# Editing an antibody against the UvrC GIY-YIG domain

The target is the GIY-YIG domain of UvrABC system protein C from Chlamydia trachomatis serovar A.

Target sequence: SSPGVYLMKDSQGTVLYVGKAKNLRNRLSSYLQKKGDSRKRIPFLMKKTTDIDTIVVSNETEAILLENNLIKKYQPRYNV

Starting Fv, with heavy chain (HC) and light chain (LC) each numbered sequentially: VH: QVQLQQSDAELVKPGASVKISCKASGYDITKSIMHWVKQKPEQGLEWIGYIYPIVDLIKYNEKFKGKATLTADKSSSTAYMQLNSLTSEDSAVYFCKMSIKGYWGQGTTLTVSS VL: DIVMTQSQKFMSTSLGNRVSVTCKASQNVFSNVAWFQQKPGQSPKTLIYSATYRASGVPDRFTGSGSGTDFTLTINNVQSEDLAEYFCQQKGLEPLTFGGGTKLEIK

Co-folded model of the target and the binder:
Amino acid sequence: SSPGVYLMKDSQGTVLYVGKAKNLRNRLSSYLQKKGDSRKRIPFLMKKTTDIDTIVVSNETEAILLENNLIKKYQPRYNV
Amino acid sequence: QVQLQQSDAELVKPGASVKISCKASGYDITKSIMHWVKQKPEQGLEWIGYIYPIVDLIKYNEKFKGKATLTADKSSSTAYMQLNSLTSEDSAVYFCKMSIKGYWGQGTTLTVSS
Amino acid sequence: DIVMTQSQKFMSTSLGNRVSVTCKASQNVFSNVAWFQQKPGQSPKTLIYSATYRASGVPDRFTGSGSGTDFTLTINNVQSEDLAEYFCQQKGLEPLTFGGGTKLEIK
């Protein structure tokens, strides 16, 4: 599919996590369906996330570059 | 408190251009994706595109390519949408919308009258 | 483009009732659907994102359900302030597209 980048944000608009996906539609559904997952990092992120933004790109290379740029600019708490 | 304040209603003639502004208070709009949406009277909503200034990204619905031009001014925390070559089909209410939390501007009514 | 169809343009109900607004996507959008409320003369307000999650400040009597192509916004215990038009939107594939809206009235 639809390669792209997603940004998980809290109620104040703070970017908590930036990720990329080959299929944005599947990735968003997967994350939200796993809300309450027992893994500590995933549950904390899901508990804080109140909105998710997506950016569709033309190919996976663009997704990698955009993801890296956004991580540099936002320094999200939940990205390594 | 984020608020999005749009410019006043416009009455213009066919063929003209108009530039609608959307000024954010309480937030730096250059750090958010700003969407633009068209709503014709008694009809639904239509997505025009978005601008994401922090990464210099602009996307348009193909239907609006050439019709709409999106820009942003960091110093005034203001997003702009210019609509060109106006026709009666462009008469509508136009909204700016931040992607975060669904904050919407109050809308700008554009009337294109011959 | 993905067409979002809200088959009922008008719905009528009484205070305290339960109503369901439906929305059908022309192709699979997974759970990438949002619901908006628009009262007369006002801008839209986000109610539900990602099909089932309430936006901040939205009363719990609003619930979203569905995935794939069929989506529902359910309003329990309808209040007078719920008199509005309700729109669905898919956000998974560009261009982003909206349903045609469903106007809710109280008899």
């Amino acid at each position: 599919s639809s390669p792209g980048v997603y940004l998980m944000k809290d109620s104040q608009g703070t970017v908590l996590y930036v990720g990329k996906a080959k299929n944005l539609r599947n990735r968003l559904s997967s994350y939200l369906q796993k809300k309450g997952d027992s893994r500590k990092r995933i549950p904390f992120l899901m508990k804080k996330t109140t909105d998710i933004d997506t950016i569709v790109v033309s190919n996976e290379t663009e997704a990698i570059l955009l993801e890296n740029n956004l991580i540099k600019k936002y320094q999200p708490r939940y990205n390594v | 408190q984020v608020q999005l304040q749009q410019s006043d209603a416009e009455l213009v003639k066919p063929g003209a251009s108009v530039k609608i502004s959307c000024k954010a208070s309480g937030y730096d709009i250059t750090k958010s994706i700003m969407h633009w949406v068209k709503q014709k009277p008694e009809q639904g909503l239509e997505w025009i595109g978005y601008i994401y200034p922090i990464v210099d990204l602009i996307k348009y619905n193909e239907k609006f390519k050439g019709k709409a031009t999106l820009t942003a001014d960091k110093s005034s925390s203001t997003a702009y949408m210019q609509l060109n070559s106006l026709t009666s089909e462009d008469s509508a209410v136009y909204f700016c919308k931040m992607s975060i939390k669904g904050y919407w501007g109050q809308g700008t009514t554009l009337t294109v009258s011959s | 483009d993905i067409v979002m169809t809200q088959s009922q343009k008008f719905m009528s109900t009484s205070l305290g009732n339960r109503v369901s607004v439906t929305c059908k996507a022309s192709q699979n959008v997974f759970s990438n659907v949002a619901w908006f409320q628009q009262k007369p003369g006002q801008s839209p307000k986000t109610l539900i994102y990602s099909a089932t999650y309430r936006a901040s400040g939205v009363p719990d009597r609003f619930t979203g359900s569905g995935s794939g192509t069929d989506f529902t916004l359910t309003i329990n215990n309808v209040q007078s302030e719920d008199l509005a038009e309700y729109f669905c939107q898919q956000k998974g594939l560009e261009p982003l597209t909206f349903g045609g809206g469903t106007k809710l009235e109280i008899k």

All structures and binding outcomes here come from computation, and none is an experimental measurement.

## 1. HC K101Y

HC Lys101, in CDR-H3, packs against target Ser11 and hydrogen bonds to its backbone, while its own backbone bonds to target Asp51. How does tyrosine compare?

Prediction: The design ranks level with the starting Fv, which remains the reference. Tyrosine lies along target Ser11, Gln12 and Gly13 and bonds to the Gln12 backbone, while LC Leu93 picks up target Arg25. The new contacts seem only to offset those given up.

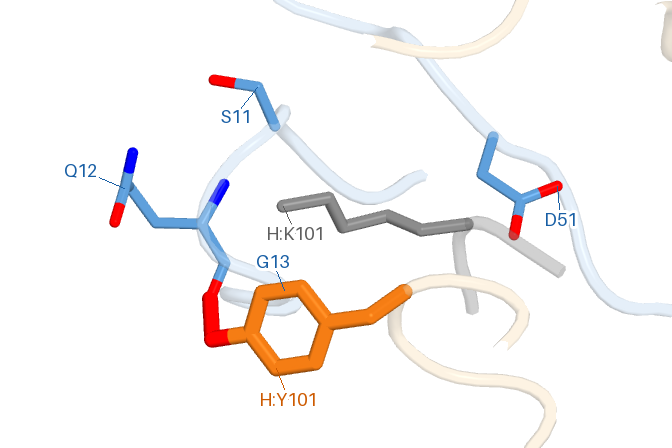
HC K101Y beside target Ser11, Gln12, Gly13 and Asp51, with the old side chain gray, the new one orange and target residues blue. In every panel, a dashed line is a polar contact in that particular model; a bond that most other predictions lack is treated as absent in the text.

## 2. LC Y49S

LC Tyr49, a framework residue, rests on target Thr50 and Asp51 and hydrogen bonds to the Thr50 backbone. What happens with serine?

Prediction: Modelled binding is about the same, and the reference stands. Serine keeps the backbone bond and adds a hydrogen bond to Asp51. Elsewhere, LC Lys91 pairs with target Asp53 and HC Val55 meets target Asn69. A small hydroxyl appears to serve this polar spot as well as the ring.

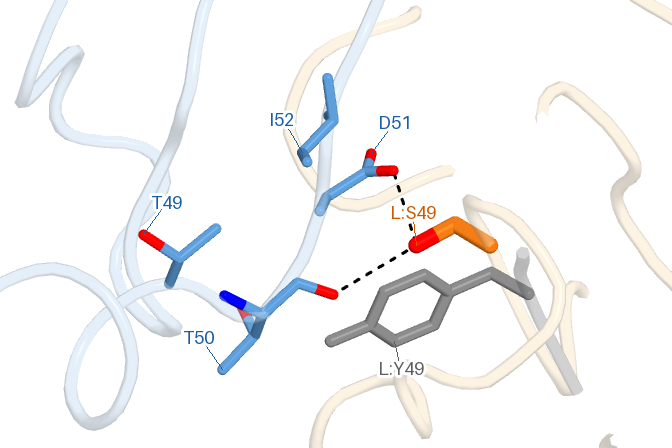
LC Y49S with target Thr49, Thr50, Asp51 and Ile52.

## 3. HC I33M

HC Ile33, in CDR-H1, sits against Asp53 and Ile55 on a target strand. What does methionine do here?

Prediction: The design ranks higher and becomes the reference. Methionine touches the same residues, but contacts shift around it. LC Lys91 gains a salt bridge to target Asp51, LC Ser31 meets target Leu32, and LC Tyr53 meets target Thr50. Hydrogen bonds from HC Ser99 and LC Tyr49 are lost. The flexible, unbranched side chain may let the whole Fv settle more comfortably.

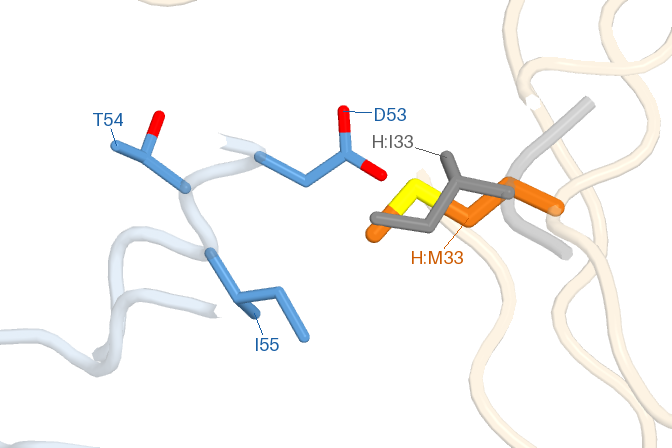
HC I33M with target Asp53, Thr54 and Ile55.

## 4. HC K59E

HC Lys59, in CDR-H2, hydrogen bonds to the backbone of target Val56. What follows from reversing its charge?

Prediction: The edit is predicted to destabilize the complex severely and is dropped. No reliable binding pose emerges, so the new contacts are unknown. Lysine probably donates its hydrogen bond to a backbone carbonyl, something a negatively charged glutamate cannot do.

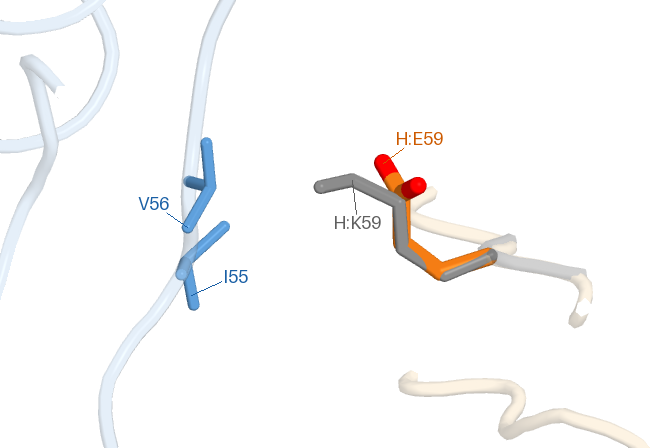
HC K59E laid onto the reference pose, with target Ile55 and Val56.

## 5. LC Y53T

In the reference, LC Tyr53 of CDR-L2 packs against target Lys35 and Thr50 and hydrogen bonds to Lys35. How does threonine fare?

Prediction: Weaker binding is expected, so tyrosine stays. The variant's placement on the target is uncertain. Threonine still offers a hydroxyl, but it likely lacks the reach and broad surface that let the ring span these residues.

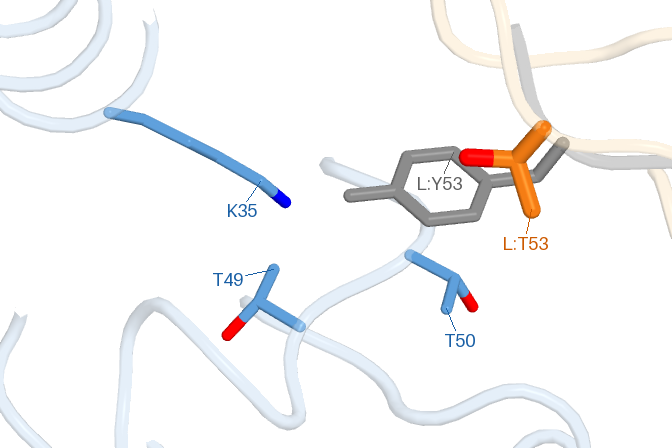
LC Y53T laid onto the reference pose, with target Lys35, Thr49 and Thr50.

## 6. LC N32I

LC Asn32, in CDR-L1, only grazes Leu28 on a target helix and Ile52 on a target strand. What is the effect of isoleucine?

Prediction: This design is predicted to bind much more tightly and takes over as the reference. Isoleucine packs against both Leu28 and Ile52. The likely reason is that a hydrocarbon side chain covers this nonpolar patch, where an amide would give up water without finding a polar partner.

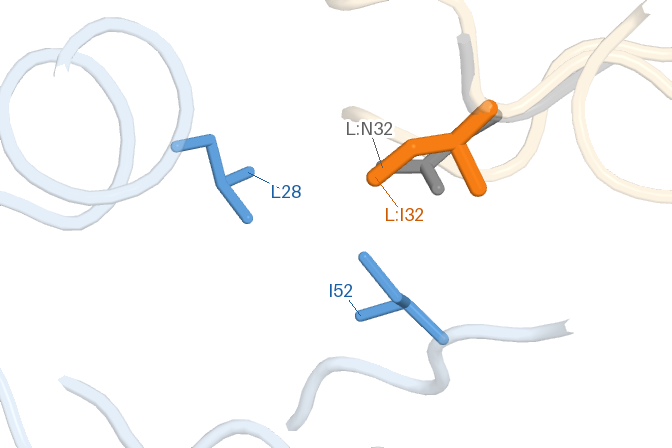
LC N32I with target Leu28 and Ile52.

## 7. LC K91Y

LC Lys91, in CDR-L3, now forms salt bridges with target Asp51 and Asp53. What happens when tyrosine takes its place?

Prediction: The design ranks far lower and is set aside, with no dependable pose. A neutral ring cannot form salt bridges, so the edit probably leaves these neighboring carboxylates without their countercharge.

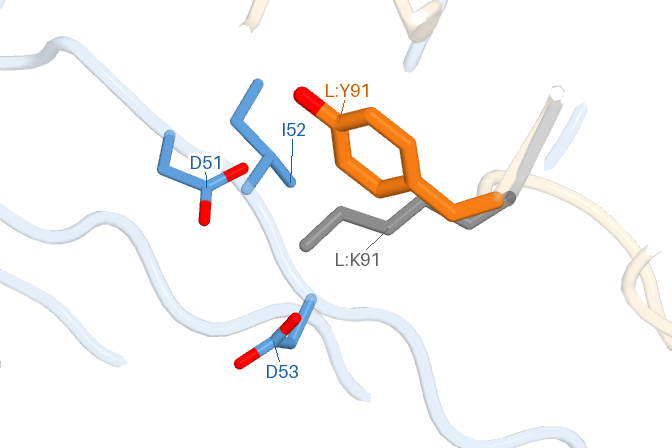
LC K91Y laid onto the reference pose, with target Asp51, Ile52 and Asp53.

## 8. LC F30L

LC Phe30, in CDR-L1, lies along Arg25, Leu28 and Ser29 of a target helix. How does the smaller leucine compare?

Prediction: The ranking hardly moves, and the reference keeps phenylalanine. Leucine holds on to Arg25 and Leu28 but loses Ser29. Nonpolar coverage of the helix seems to be enough, without an aromatic ring.

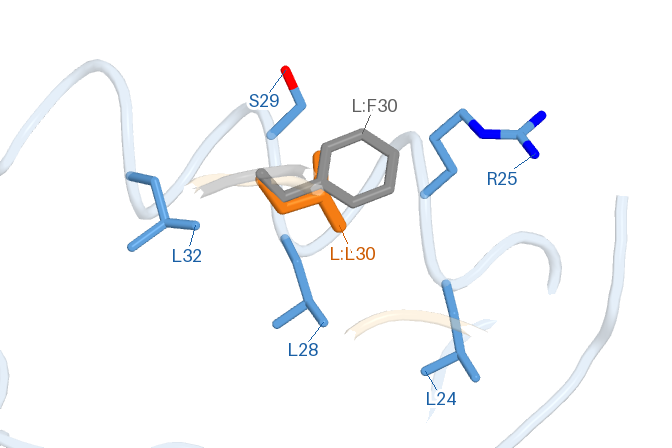
LC F30L with target Leu24, Arg25, Leu28, Ser29 and Leu32.

## 9. LC F30W

The same LC Phe30, against target Arg25, Leu28 and Ser29, now becomes tryptophan. What does the larger ring do?

Prediction: Expected binding is essentially unchanged, and the reference holds. Tryptophan keeps those contacts, extends to target Leu32 and hydrogen bonds to Ser29. The LC Gly92 backbone also bonds to target Thr54. The added contacts bring no clear gain, and with leucine performing similarly, the position appears tolerant of size.

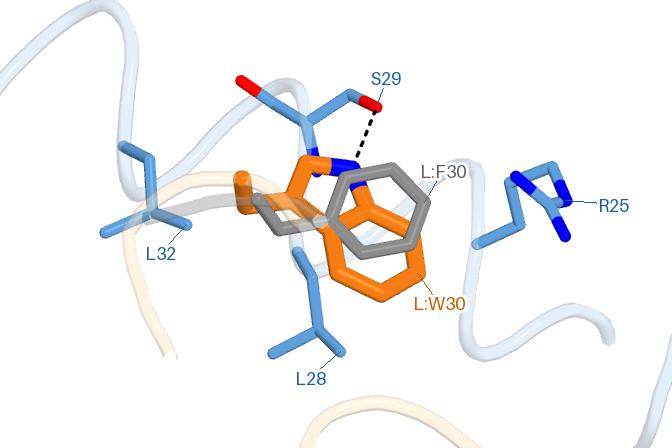
LC F30W with target Arg25, Leu28, Ser29 and Leu32.

## 10. HC I100V

HC Ile100, in CDR-H3, leans on Gly13 in a target loop. What comes of shortening it to valine?

Prediction: The two designs rank about equally, so isoleucine is retained. Valine merely brushes target Lys9, Gln12 and Gly13. Since loosening this contact costs so little, it probably contributes little.

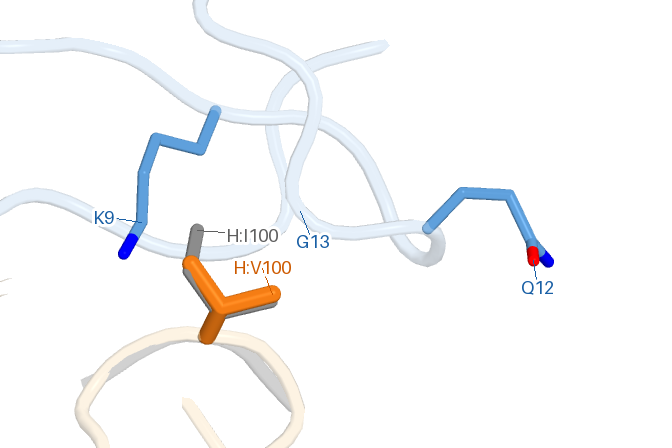
HC I100V with target Lys9, Gln12 and Gly13.

## 11. HC Y52L

HC Tyr52, in CDR-H2, nestles against target Ile55, Leu70 and Tyr74 and hydrogen bonds to Tyr74. How does leucine perform?

Prediction: Binding is predicted to be far weaker, and the edit is discarded. The variant has no trustworthy pose. Leucine is nonpolar, but it lacks both the flat ring and the hydroxyl that seem to fit this site between strand and helix. This edit cannot separate the two losses.

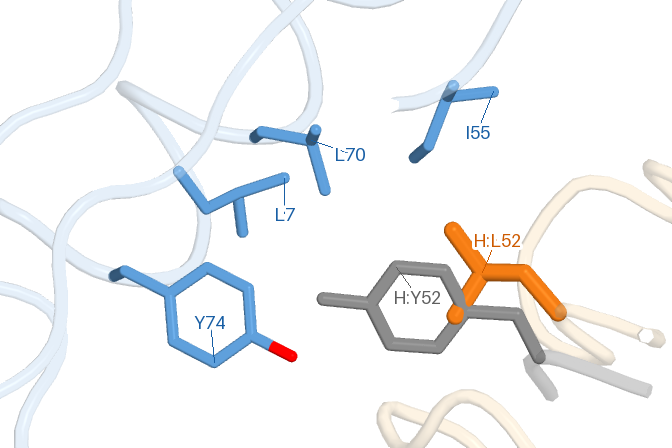
HC Y52L laid onto the reference pose, with target Leu7, Ile55, Leu70 and Tyr74.

## 12. LC I32S

LC Ile32 covers target Leu28 and Ile52. What happens with serine in this CDR-L1 position?

Prediction: The design ranks much lower, and isoleucine stays. Serine makes no lasting contact with the target. LC Gln27 also loses its hydrogen bond to target Arg25, and LC Phe30 slips off target Leu28. Taken with the earlier asparagine, this suggests that the patch needs nonpolar bulk, which may also steady the surrounding loop.

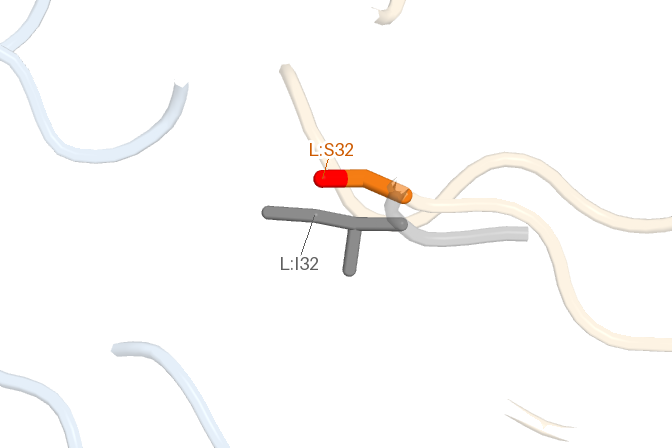
LC I32S, with the reference binder laid onto the variant's pose and no target residue drawn.

## 13. HC K59F

HC Lys59 still bonds to the backbone of target Val56. What does phenylalanine do in its place?

Prediction: The edit is predicted to destabilize the complex, so the reference is unchanged. The ring finds no stable partner, and HC Met33 loses target Ile55, although HC Ser99 gains hydrogen bonds to target Lys9 and Asp53. Like glutamate, phenylalanine has no side-chain donor, which plausibly explains both setbacks.

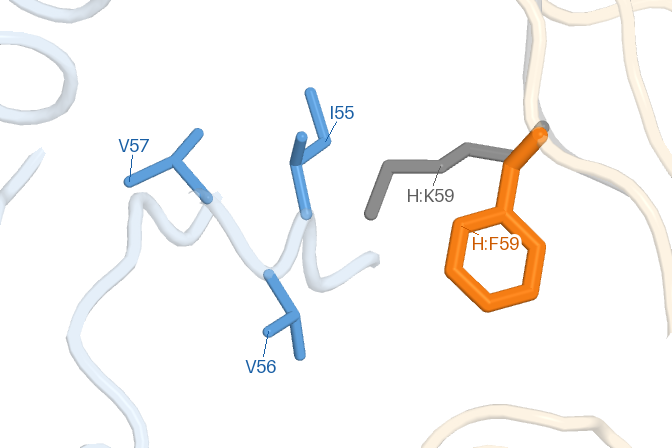
HC K59F with target Ile55, Val56 and Val57.

## 14. LC K91T

LC Lys91 pairs its positive charge with target Asp51 and Asp53. How does the small, polar threonine compare?

Prediction: Much weaker binding is expected, and lysine is kept. The pose is too uncertain to describe. Because a small neutral residue and a large one both fare badly, the missing charge is a likelier cause than crowding.

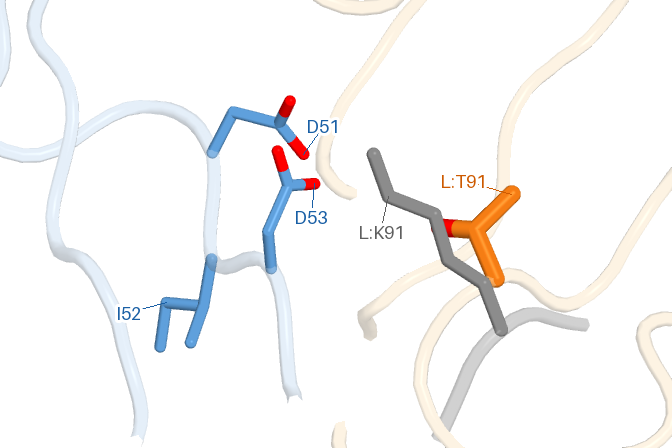
LC K91T with target Asp51, Ile52 and Asp53.

## 15. LC G92L

LC Gly92, in CDR-L3, makes only faint contact with target Leu28 and Thr54. What is the effect of leucine?

Prediction: Ranking higher, this design becomes the reference. The Leu92 backbone hydrogen bonds to Thr54. The LC Asn28 backbone bonds to target Arg25, LC Ile32 reaches target Leu32, and LC Leu93 meets target Leu24. Meanwhile, LC Phe30 loses its packing on target Leu28, and LC Tyr53 its packing on target Lys35.

The contacts do not fully explain the gain, since glycine makes a backbone bond to Thr54 in design 9 without a clear benefit. Leucine may restrict the loop to a favorable shape.

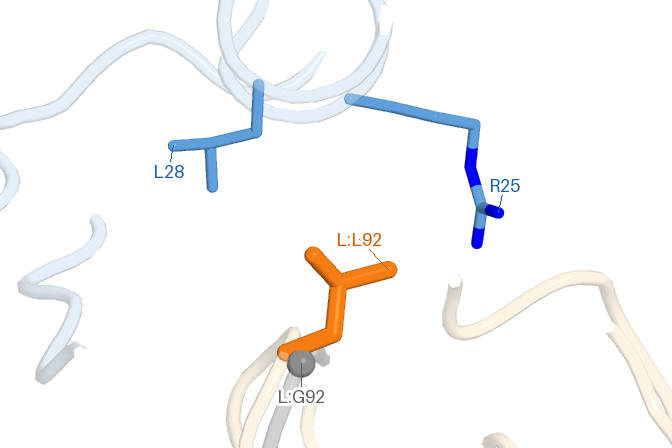
LC G92L with target Arg25 and Leu28.

## 16. LC L93F

LC Leu93, also in CDR-L3, rests against target Leu24. What changes with phenylalanine?

Prediction: Modelled binding stays about level, and the edit is not carried forward. The ring spreads over target Ser2, Leu24, Arg25 and Val56, while LC Phe30 regains target Leu28 and LC Tyr49 meets target Thr50. However, LC Glu94 loses its packing and hydrogen bond with Val56. The gains and losses appear to cancel.

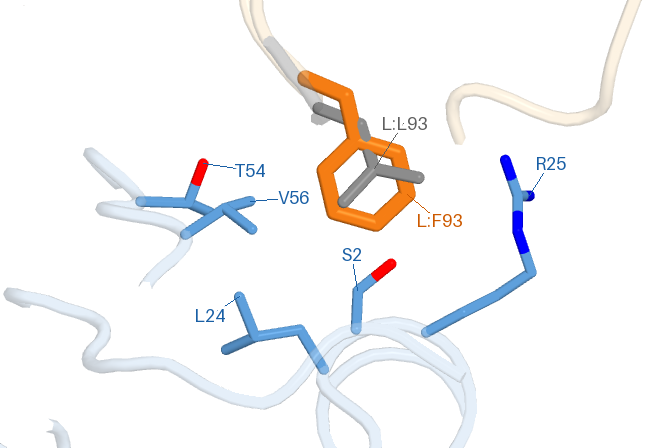
LC L93F with target Ser2, Leu24, Arg25, Thr54 and Val56.

## The resulting design

Design 15 is the best overall, combining HC I33M, LC N32I and LC G92L. It ranks far higher than the starting Fv, and its interface is predicted with confidence.

Final sequence: VH: QVQLQQSDAELVKPGASVKISCKASGYDITKSMMHWVKQKPEQGLEWIGYIYPIVDLIKYNEKFKGKATLTADKSSSTAYMQLNSLTSEDSAVYFCKMSIKGYWGQGTTLTVSS VL: DIVMTQSQKFMSTSLGNRVSVTCKASQNVFSIVAWFQQKPGQSPKTLIYSATYRASGVPDRFTGSGSGTDFTLTINNVQSEDLAEYFCQQKLLEPLTFGGGTKLEIK

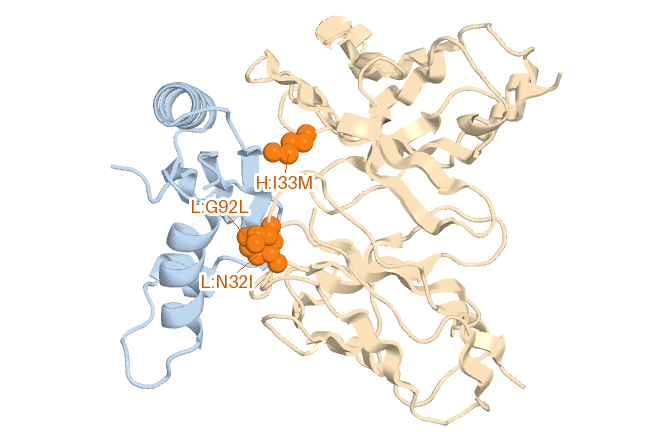
The whole final complex, with the target pale blue, the binder pale orange and the side chains that differ from the start as orange spheres.

## What does this target want from a binder?

The predictions favor a binder that matches the chemistry along the target strand from Asp51 to Val56 and covers the helices beside it. LC position 32 needs nonpolar bulk, such as isoleucine, over target Leu28 and Ile52. LC position 91 needs a positive side chain for target Asp51 and Asp53. HC Tyr52 supplies a ring and hydroxyl for target Ile55, Leu70 and Tyr74, while HC Lys59 supplies a donor for the target Val56 backbone. LC Tyr53 provides reach toward target Thr50 and Lys35.

Methionine at HC 33 and leucine at LC 92 are also favored, possibly through the way they seat neighboring residues. HC 100 and 101 and LC 30, 49 and 93 tolerate the edits tried, and extra contacts there bring no clear predicted gain.

The predictions argue against small polar residues at LC 32, neutral residues at LC 91, side chains without a donor at HC 59, and smaller replacements for the tyrosines at HC 52 and LC 53.